Target, an RTX toxin-activating lysine-acyltransferase from an unclassified Caulobacter (possibly a single domain): MSDSAELAVARVDVQLGAIVKVLLATPRKAFRIGALEPQVLPALNVDQAVVLRDQRGAVQGYALWAFVTDTVLHELLTDPMRLLHRSEWNEGLNLVIMDFVALPGATRALARRLRTRELRGFEKACGIRRTEQEAARLMTFMRRRGEILDPPDMSMRRA

Starting minibinder: GVSVTIEEELDDGRLDARVRIYLDEDGDPFIIEADQALERTADNTYHARVPSAFPDPGIYYDVFVTVDGDSLSASATERDADDGASSIFTAN

Computed backbone of the complex, before any changes:
């Protein structure tokens, strides 16, 4: 095993431990530990995860994202039981936030971390919103690079 | 700002709409766009709660729409739920 491979394994293990600490502070602590395998580990193995920590190093939250095909995105929107297979986490061009978990007081910081750092290079990211008993609805974050030259309140006012 | 486009009227009296919320944080302008069903709250008034970004980050917008003949007005009010901050629980 090379030193580089050993460092990558250690990074995944540290991230997994941090994510578990977040989950233990939420109602998700009642989930089966086996849920981590299909829903968390694939993101860690392709480095599509962030752990938010405060200045003292305490874990405050995490997020996971995937790059999926159009077909997979459609299936995620239409089937509430759809989970990604391992091969689907980095397969397409649609950046989808698959999980976003913030402890109380950390939501804005986690969202800012994603927007200004981890996902800074992407013009578009999607989220899937679910309510009980309804089909999921798409939510999209879109940057307006080059729009800084125009005031943000111009032609987008309501009719 | 906020922009709302009505796509269709649903059988139960809700409106399917596309909601765009225009934001600027520290000189970083962006748009949150959500496909949203609006609930009727009065004769010509509709409402929905739209999460601010990503899967329910604990910040949301109360969007109100009033329809007056062929014209439409909308407003959005930011609500902060950080003290009850939530993540969407994903079914396993």
């Amino acid at each position: 095993m090379s030193d580089s491979a050993e460092l990558a394994v250690a990074r995944v293990d540290v991230q997994l431990g941090a994510i578990v600490k977040v989950l233990l502070a939420t109602p998700r602590k009642a989930f089966r530990i086996g849920a981590l395998e299909p829903q968390v580990l694939p993101a860690l193995n392709v480095d599509q995860a962030v752990v938010l920590r405060d200045q003292r190093g305490a874990v405050q939250g995490y997020a996971l994202w995937a790059f999926v095909t159009d077909t997979v995105l459609h299936e995620l929107l239409t089937d509430p039981m759809r989970l990604l297979h391992r091969s689907e986490w980095n397969e397409g061009l649609n950046l989808v936030i698959m999980d976003f978990v913030a402890l109380p007081g950390a939501t804005r910081a986690l969202a800012r971390r994603l927007r200004t750092r981890e996902l800074r290079g992407f013009e578009k990211a999607c989220g899937i919103r679910r309510t009980e008993q309804e089909a999921a609805r798409l939510m999209t974050f879109m940057r307006r690079r080059g729009e800084i030259l125009d005031p943000p309140d111009m032609s987008m006012r309501r009719a | 700002g906020v922009s709302v486009t009505i796509e269709e009227e649903l059988d139960d009296g809700r409106l399917d709409a596309r909601v765009r919320i225009y934001l600027d944080e520290d000189g970083d302008p962006f748009i949150i766009e959500a496909d949203q069903a609006l609930e009727r709250t009065a004769d010509n008034t509709y409402h929905a709660r739209v999460p601010s970004a990503f899967p329910d980050p604990g910040i949301y917008y109360d969007v109100f729409v009033t329809v007056d003949g062929d014209s439409l007005s909308a407003s959005a009010t930011e609500r902060d739920a950080d003290d009850g901050a939530s993540s969407i629980f994903t079914a396993n």

All structures and binding effects described here were predicted by computer, not measured in a laboratory.

## Mutant 1: P57S

P57S was predicted to hurt binding. The loop proline had made no consistent contact with the target, whereas serine lay against target F100. The binder repositioned, adding contacts with target R137 and F141. These gains did not explain the decline; proline's rigidity may have been holding the loop in a useful shape.

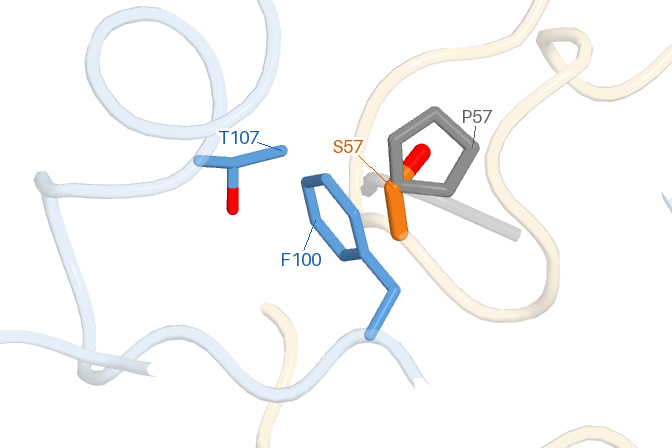
P57S near target F100 and T107, with the old side chain in gray, the new one in orange and target residues in blue. Here and below, any dashes link polar atoms that lie close in one sampled model; the description keeps to bonds found in a majority of the models.

## Mutant 2: A74N

With A74N in place, the binder fell far below the working design in predicted binding. The alanine, on strand 6, had no persistent target contact, and the mutant could not be placed reliably on the target. A polar amide may have disturbed the binder's own packing.

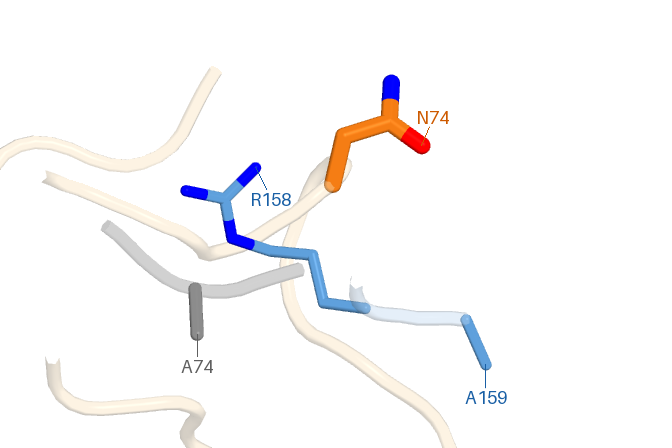
A74N overlaid on the earlier design's pose, near target R158 and A159.

## Mutant 3: P51N

For P51N, the computed call was weaker binding. Proline on strand 4 had rested against target R129 and M139, which asparagine only grazed. The binder moved and picked up contacts with target T107 and R158. The nonpolar ring probably suited methionine and the aliphatic stem of arginine better than an amide did.

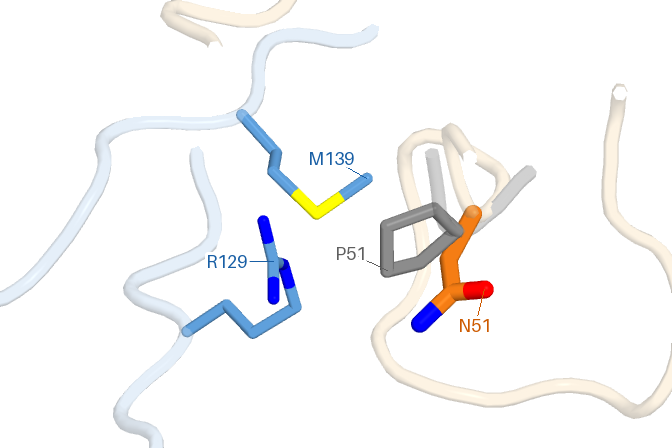
P51N with target R129 and M139.

## Mutant 4: A53D

The predicted verdict on A53D was detrimental. The loop alanine had brushed target M139; aspartate kept no regular contact, and the binder settled differently. Although the target was rich in arginine, this carboxylate found no partner, and burying a charge near methionine would plausibly have been costly.

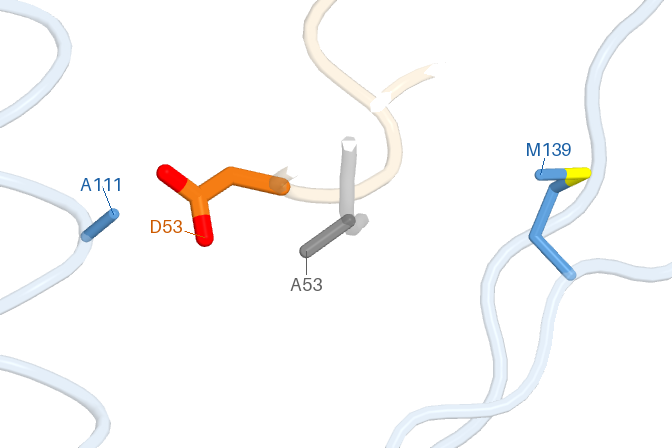
A53D near target A111 and M139.

## Mutant 5: L72A

L72A hurt predicted binding severely. The leucine on strand 6 had not engaged the target consistently, yet shortening it left no trustworthy model of the complex. Lost contacts could not account for this, so the leucine may have supported the binder's fold.

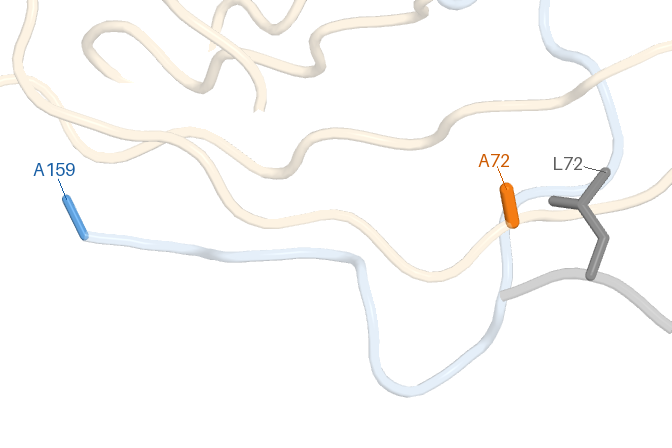
L72A near target A159.

## Mutant 6: F54K

Carrying F54K, the binder roughly matched the working design in predicted binding. The loop phenylalanine had nestled against target I97 and F100, while lysine only skimmed these and F141. The salt bridge from binder E25 to target R115 also disappeared, as did binder F30's contact with target F141. The contacts did not explain why these losses were tolerated.

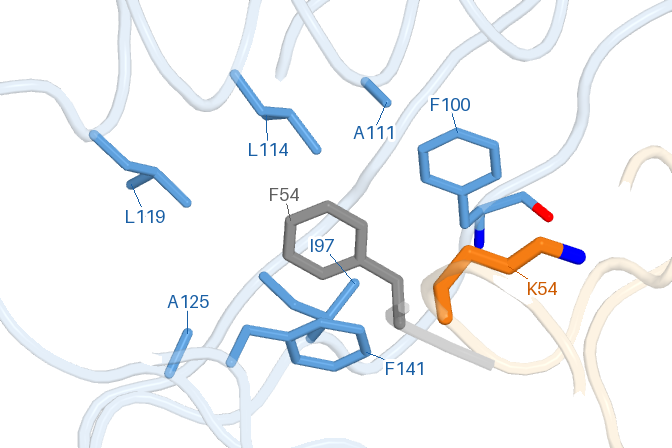
F54K among target residues including I97, F100 and F141.

## Mutant 7: I88W

The call on I88W was essentially unchanged predicted binding. Isoleucine, in a loop, had lightly touched target D99 and I128. In a shifted arrangement, the larger tryptophan reached target R28, F31, Q39 and V40, and binder L72 met target M156. The added surface brought no evident benefit, so the working design remained the starting sequence.

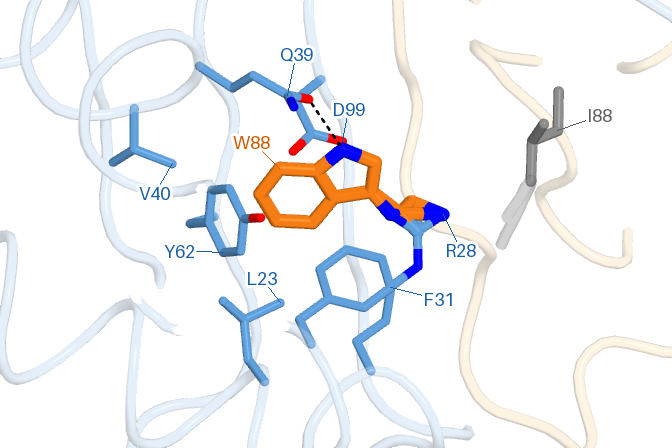
I88W with the old binder overlaid on the new pose, near target residues including R28, F31, Q39 and V40.

## Mutant 8: S52Y

S52Y was judged strongly beneficial to predicted binding. The loop serine had only grazed target M139, but tyrosine lay against T107, R108 and A111 on a target helix. Its broad ring probably covered nonpolar surface that serine could not reach.

The binder also repositioned. Its E25 gained a salt bridge to target R108 while losing its packing against R115, and its F30 left target F141. S52Y was carried into the working design.

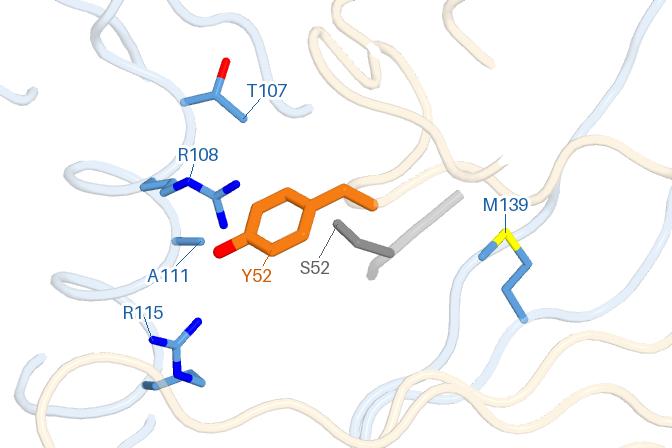
S52Y with target T107, R108, A111, R115 and M139.

## Mutant 9: G1A

G1A made no real difference to predicted binding. Glycine at the start of strand 1 had no lasting contact; alanine touched target P152, while binder A34 lost target M139. A methyl group at the chain's end presumably had little to contribute.

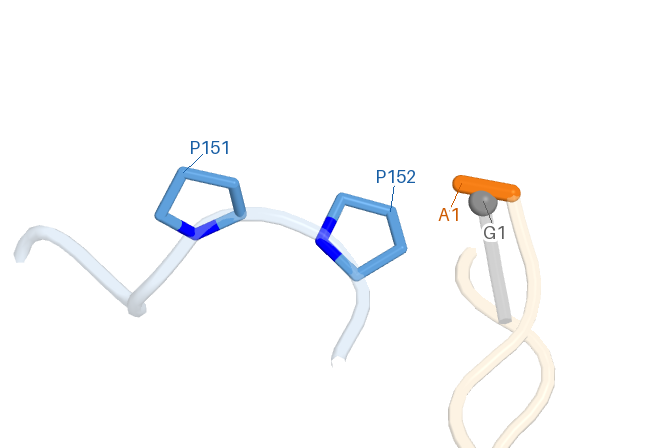
G1A beside target P151 and P152.

## Mutant 10: I32M

With I32M, the binder was predicted to perform about as well as the working design. Isoleucine on strand 3 had contacted target F141, and the longer methionine reached M139 too. Binder E25 and F54 gained packing against target R115 and R129, respectively, but binder R49 lost a backbone hydrogen bond to R129. Either hydrophobic side chain seemed to suit this nonpolar patch.

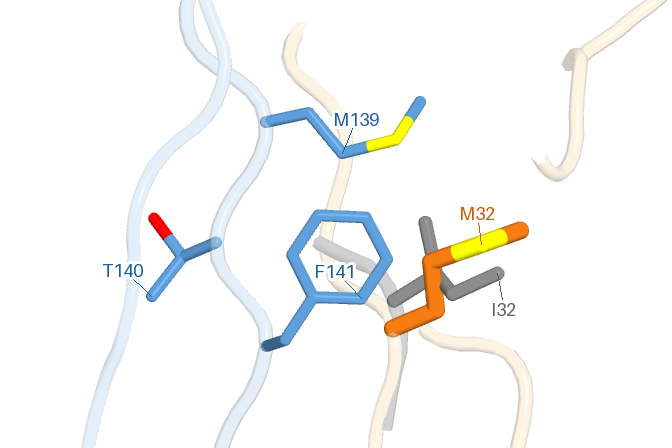
I32M with target M139, T140 and F141.

## Mutant 11: H47V

For H47V, computed binding stayed level. Neither residue at this strand 4 position engaged the target, which probably explained the tolerance. Elsewhere, binder F54 gained contact with target R129, and binder D26 lost its salt bridge to target R112.

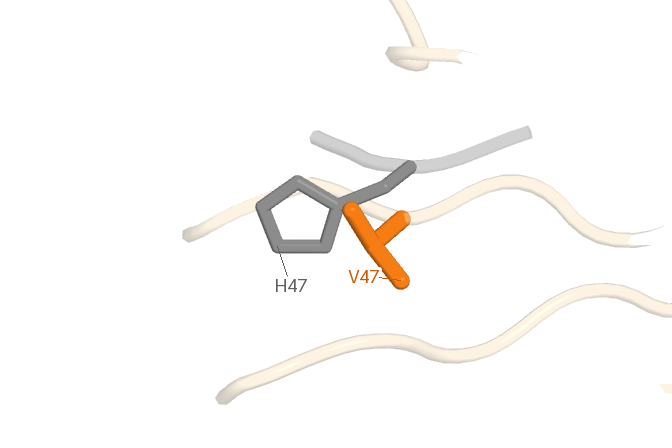
H47V, with no target residue close enough to be drawn.

## Mutant 12: F30M

The predicted verdict on F30M was inconsequential. Phenylalanine on strand 3 had leaned against target R115; methionine kept that contact and added M142 and R143. Binder D26 gained a salt bridge to R115, while binder F89 lost target D99. An aromatic ring appeared unnecessary where a flexible nonpolar chain could serve.

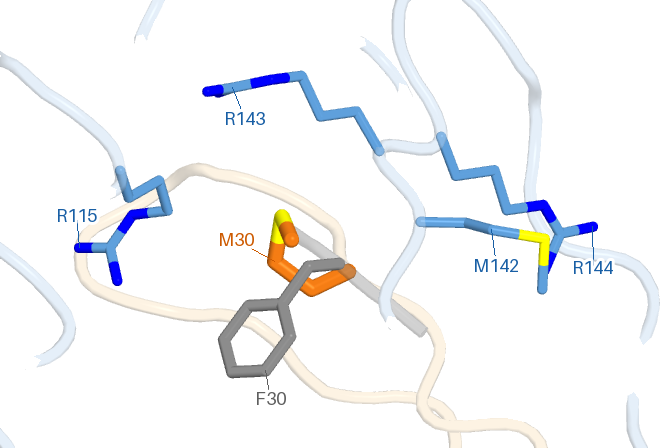
F30M with target R115, M142, R143 and R144.

## Mutant 13: P55N

P55N was predicted to help binding. The loop proline had sat against target F100. Asparagine instead hydrogen-bonded to the backbone of target I128 and lay alongside R129. An amide can satisfy exposed backbone groups as proline cannot, which likely contributed.

The binder moved as well: its E25 settled against target R108 and R115, and its F30 regained target F141. Binder A34, R49 and F89 lost their respective contacts with target M139, R129 and D99. P55N joined S52Y in the working design.

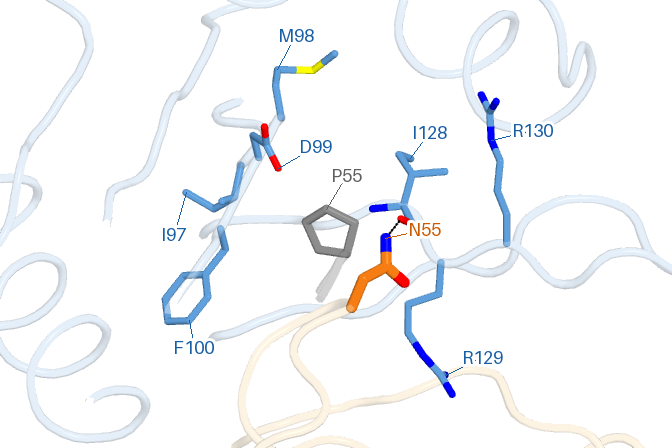
P55N among target residues including F100, I128 and R129.

## Mutant 14: I88T

With I88T in place, predicted binding was on a par with the working design. Loop position 88 no longer engaged the target, and threonine did not change that. Binder V4 and L72 met target M156, while binder D35 lost its backbone hydrogen bond to target R129. Together with I88W, this suggested a permissive position.

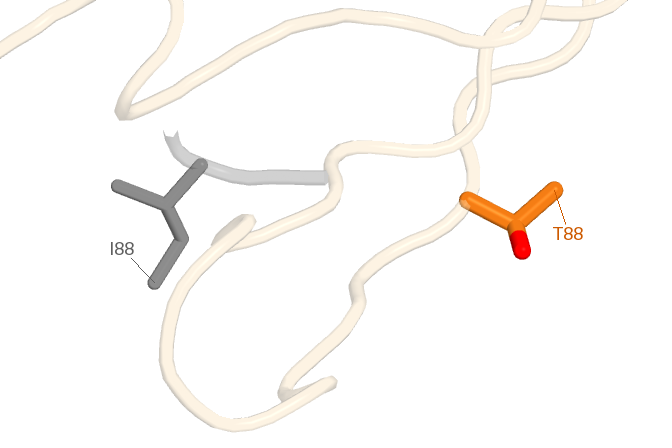
I88T with the old binder overlaid on the new pose and no target residue close enough to be drawn.

## Mutant 15: A74V

The computed call for A74V was little change in binding. Alanine on strand 6 had by now come to touch target M154. Valine lost that contact as the binder shifted, and binder D35 lost its backbone hydrogen bond to target R129. The contrast with A74N suggested that polarity mattered more than size here, although the two were tested in different backgrounds.

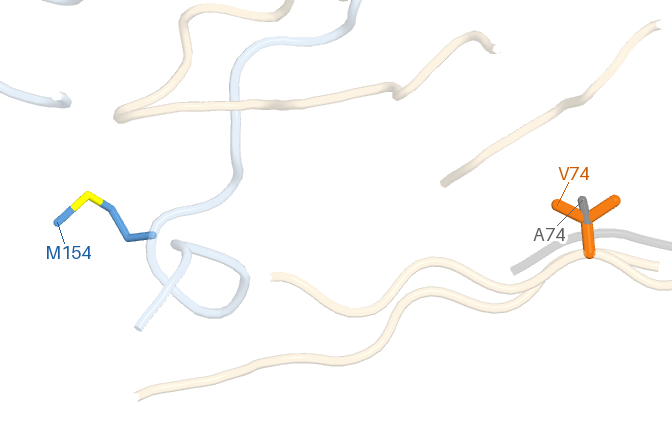
A74V near target M154.

## Mutant 16: D11A

D11A was judged neutral for predicted binding. Neither residue at this loop position held a contact with the target, so removing the charge broke no salt bridge to it. Binder D35's backbone hydrogen bond to target R129 was again lost without apparent cost.

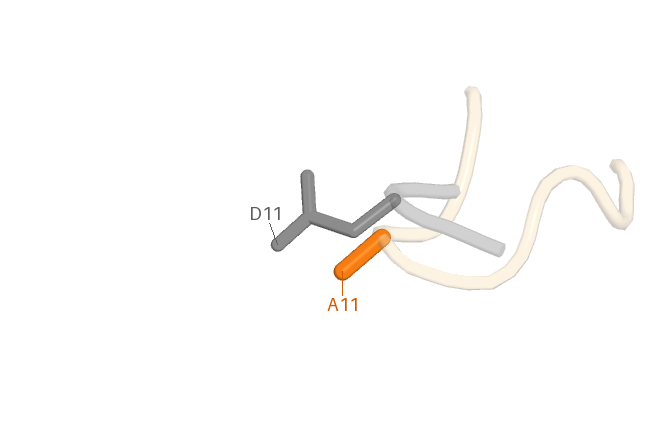
D11A, with no target residue close enough to be drawn.

## The design and its target

The best design was S52Y+P55N, with a confidently modelled interface and predicted binding far better than the start: GVSVTIEEELDDGRLDARVRIYLDEDGDPFIIEADQALERTADNTYHARVPYAFNDPGIYYDVFVTVDGDSLSASATERDADDGASSIFTAN

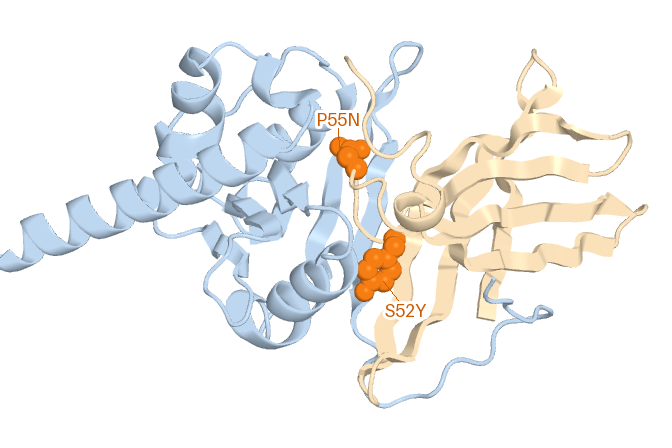
The whole final complex, with the target in pale blue, the binder in pale orange and the side chains that differ from the start as orange spheres.

The predictions favored a binder that paired with the target's strands. Binder P29, I31, E33 and D35 made backbone hydrogen bonds with target R144, M142, T140 and L138, respectively, and binder A76 and E78 paired with target R157. Along strand 3, hydrophobic residues at binder positions 30 and 32 served, with methionine tolerated at each.

The modelled interface also matched target arginines with acidic binder residues: D16 with R137, E25 with R108 and R115, D26 with R112, D28 with R115, and E78 with R108 and R158. These acids were never mutated, so their individual worth remained unknown.

The predicted gains came from one binder loop: a tyrosine at 52 against the target's T107–A111 helical surface, and an asparagine at 55 bonding to the backbone of target I128. Around them, the predictions favored keeping proline at 51 and 57 and alanine at 53, while F54 had tolerated lysine in the starting design. They argued against an unpartnered charge at 53, a polar amide at 51 or 74, and shortening L72. Extra contacts at binder positions 1 and 88 brought no predicted advantage.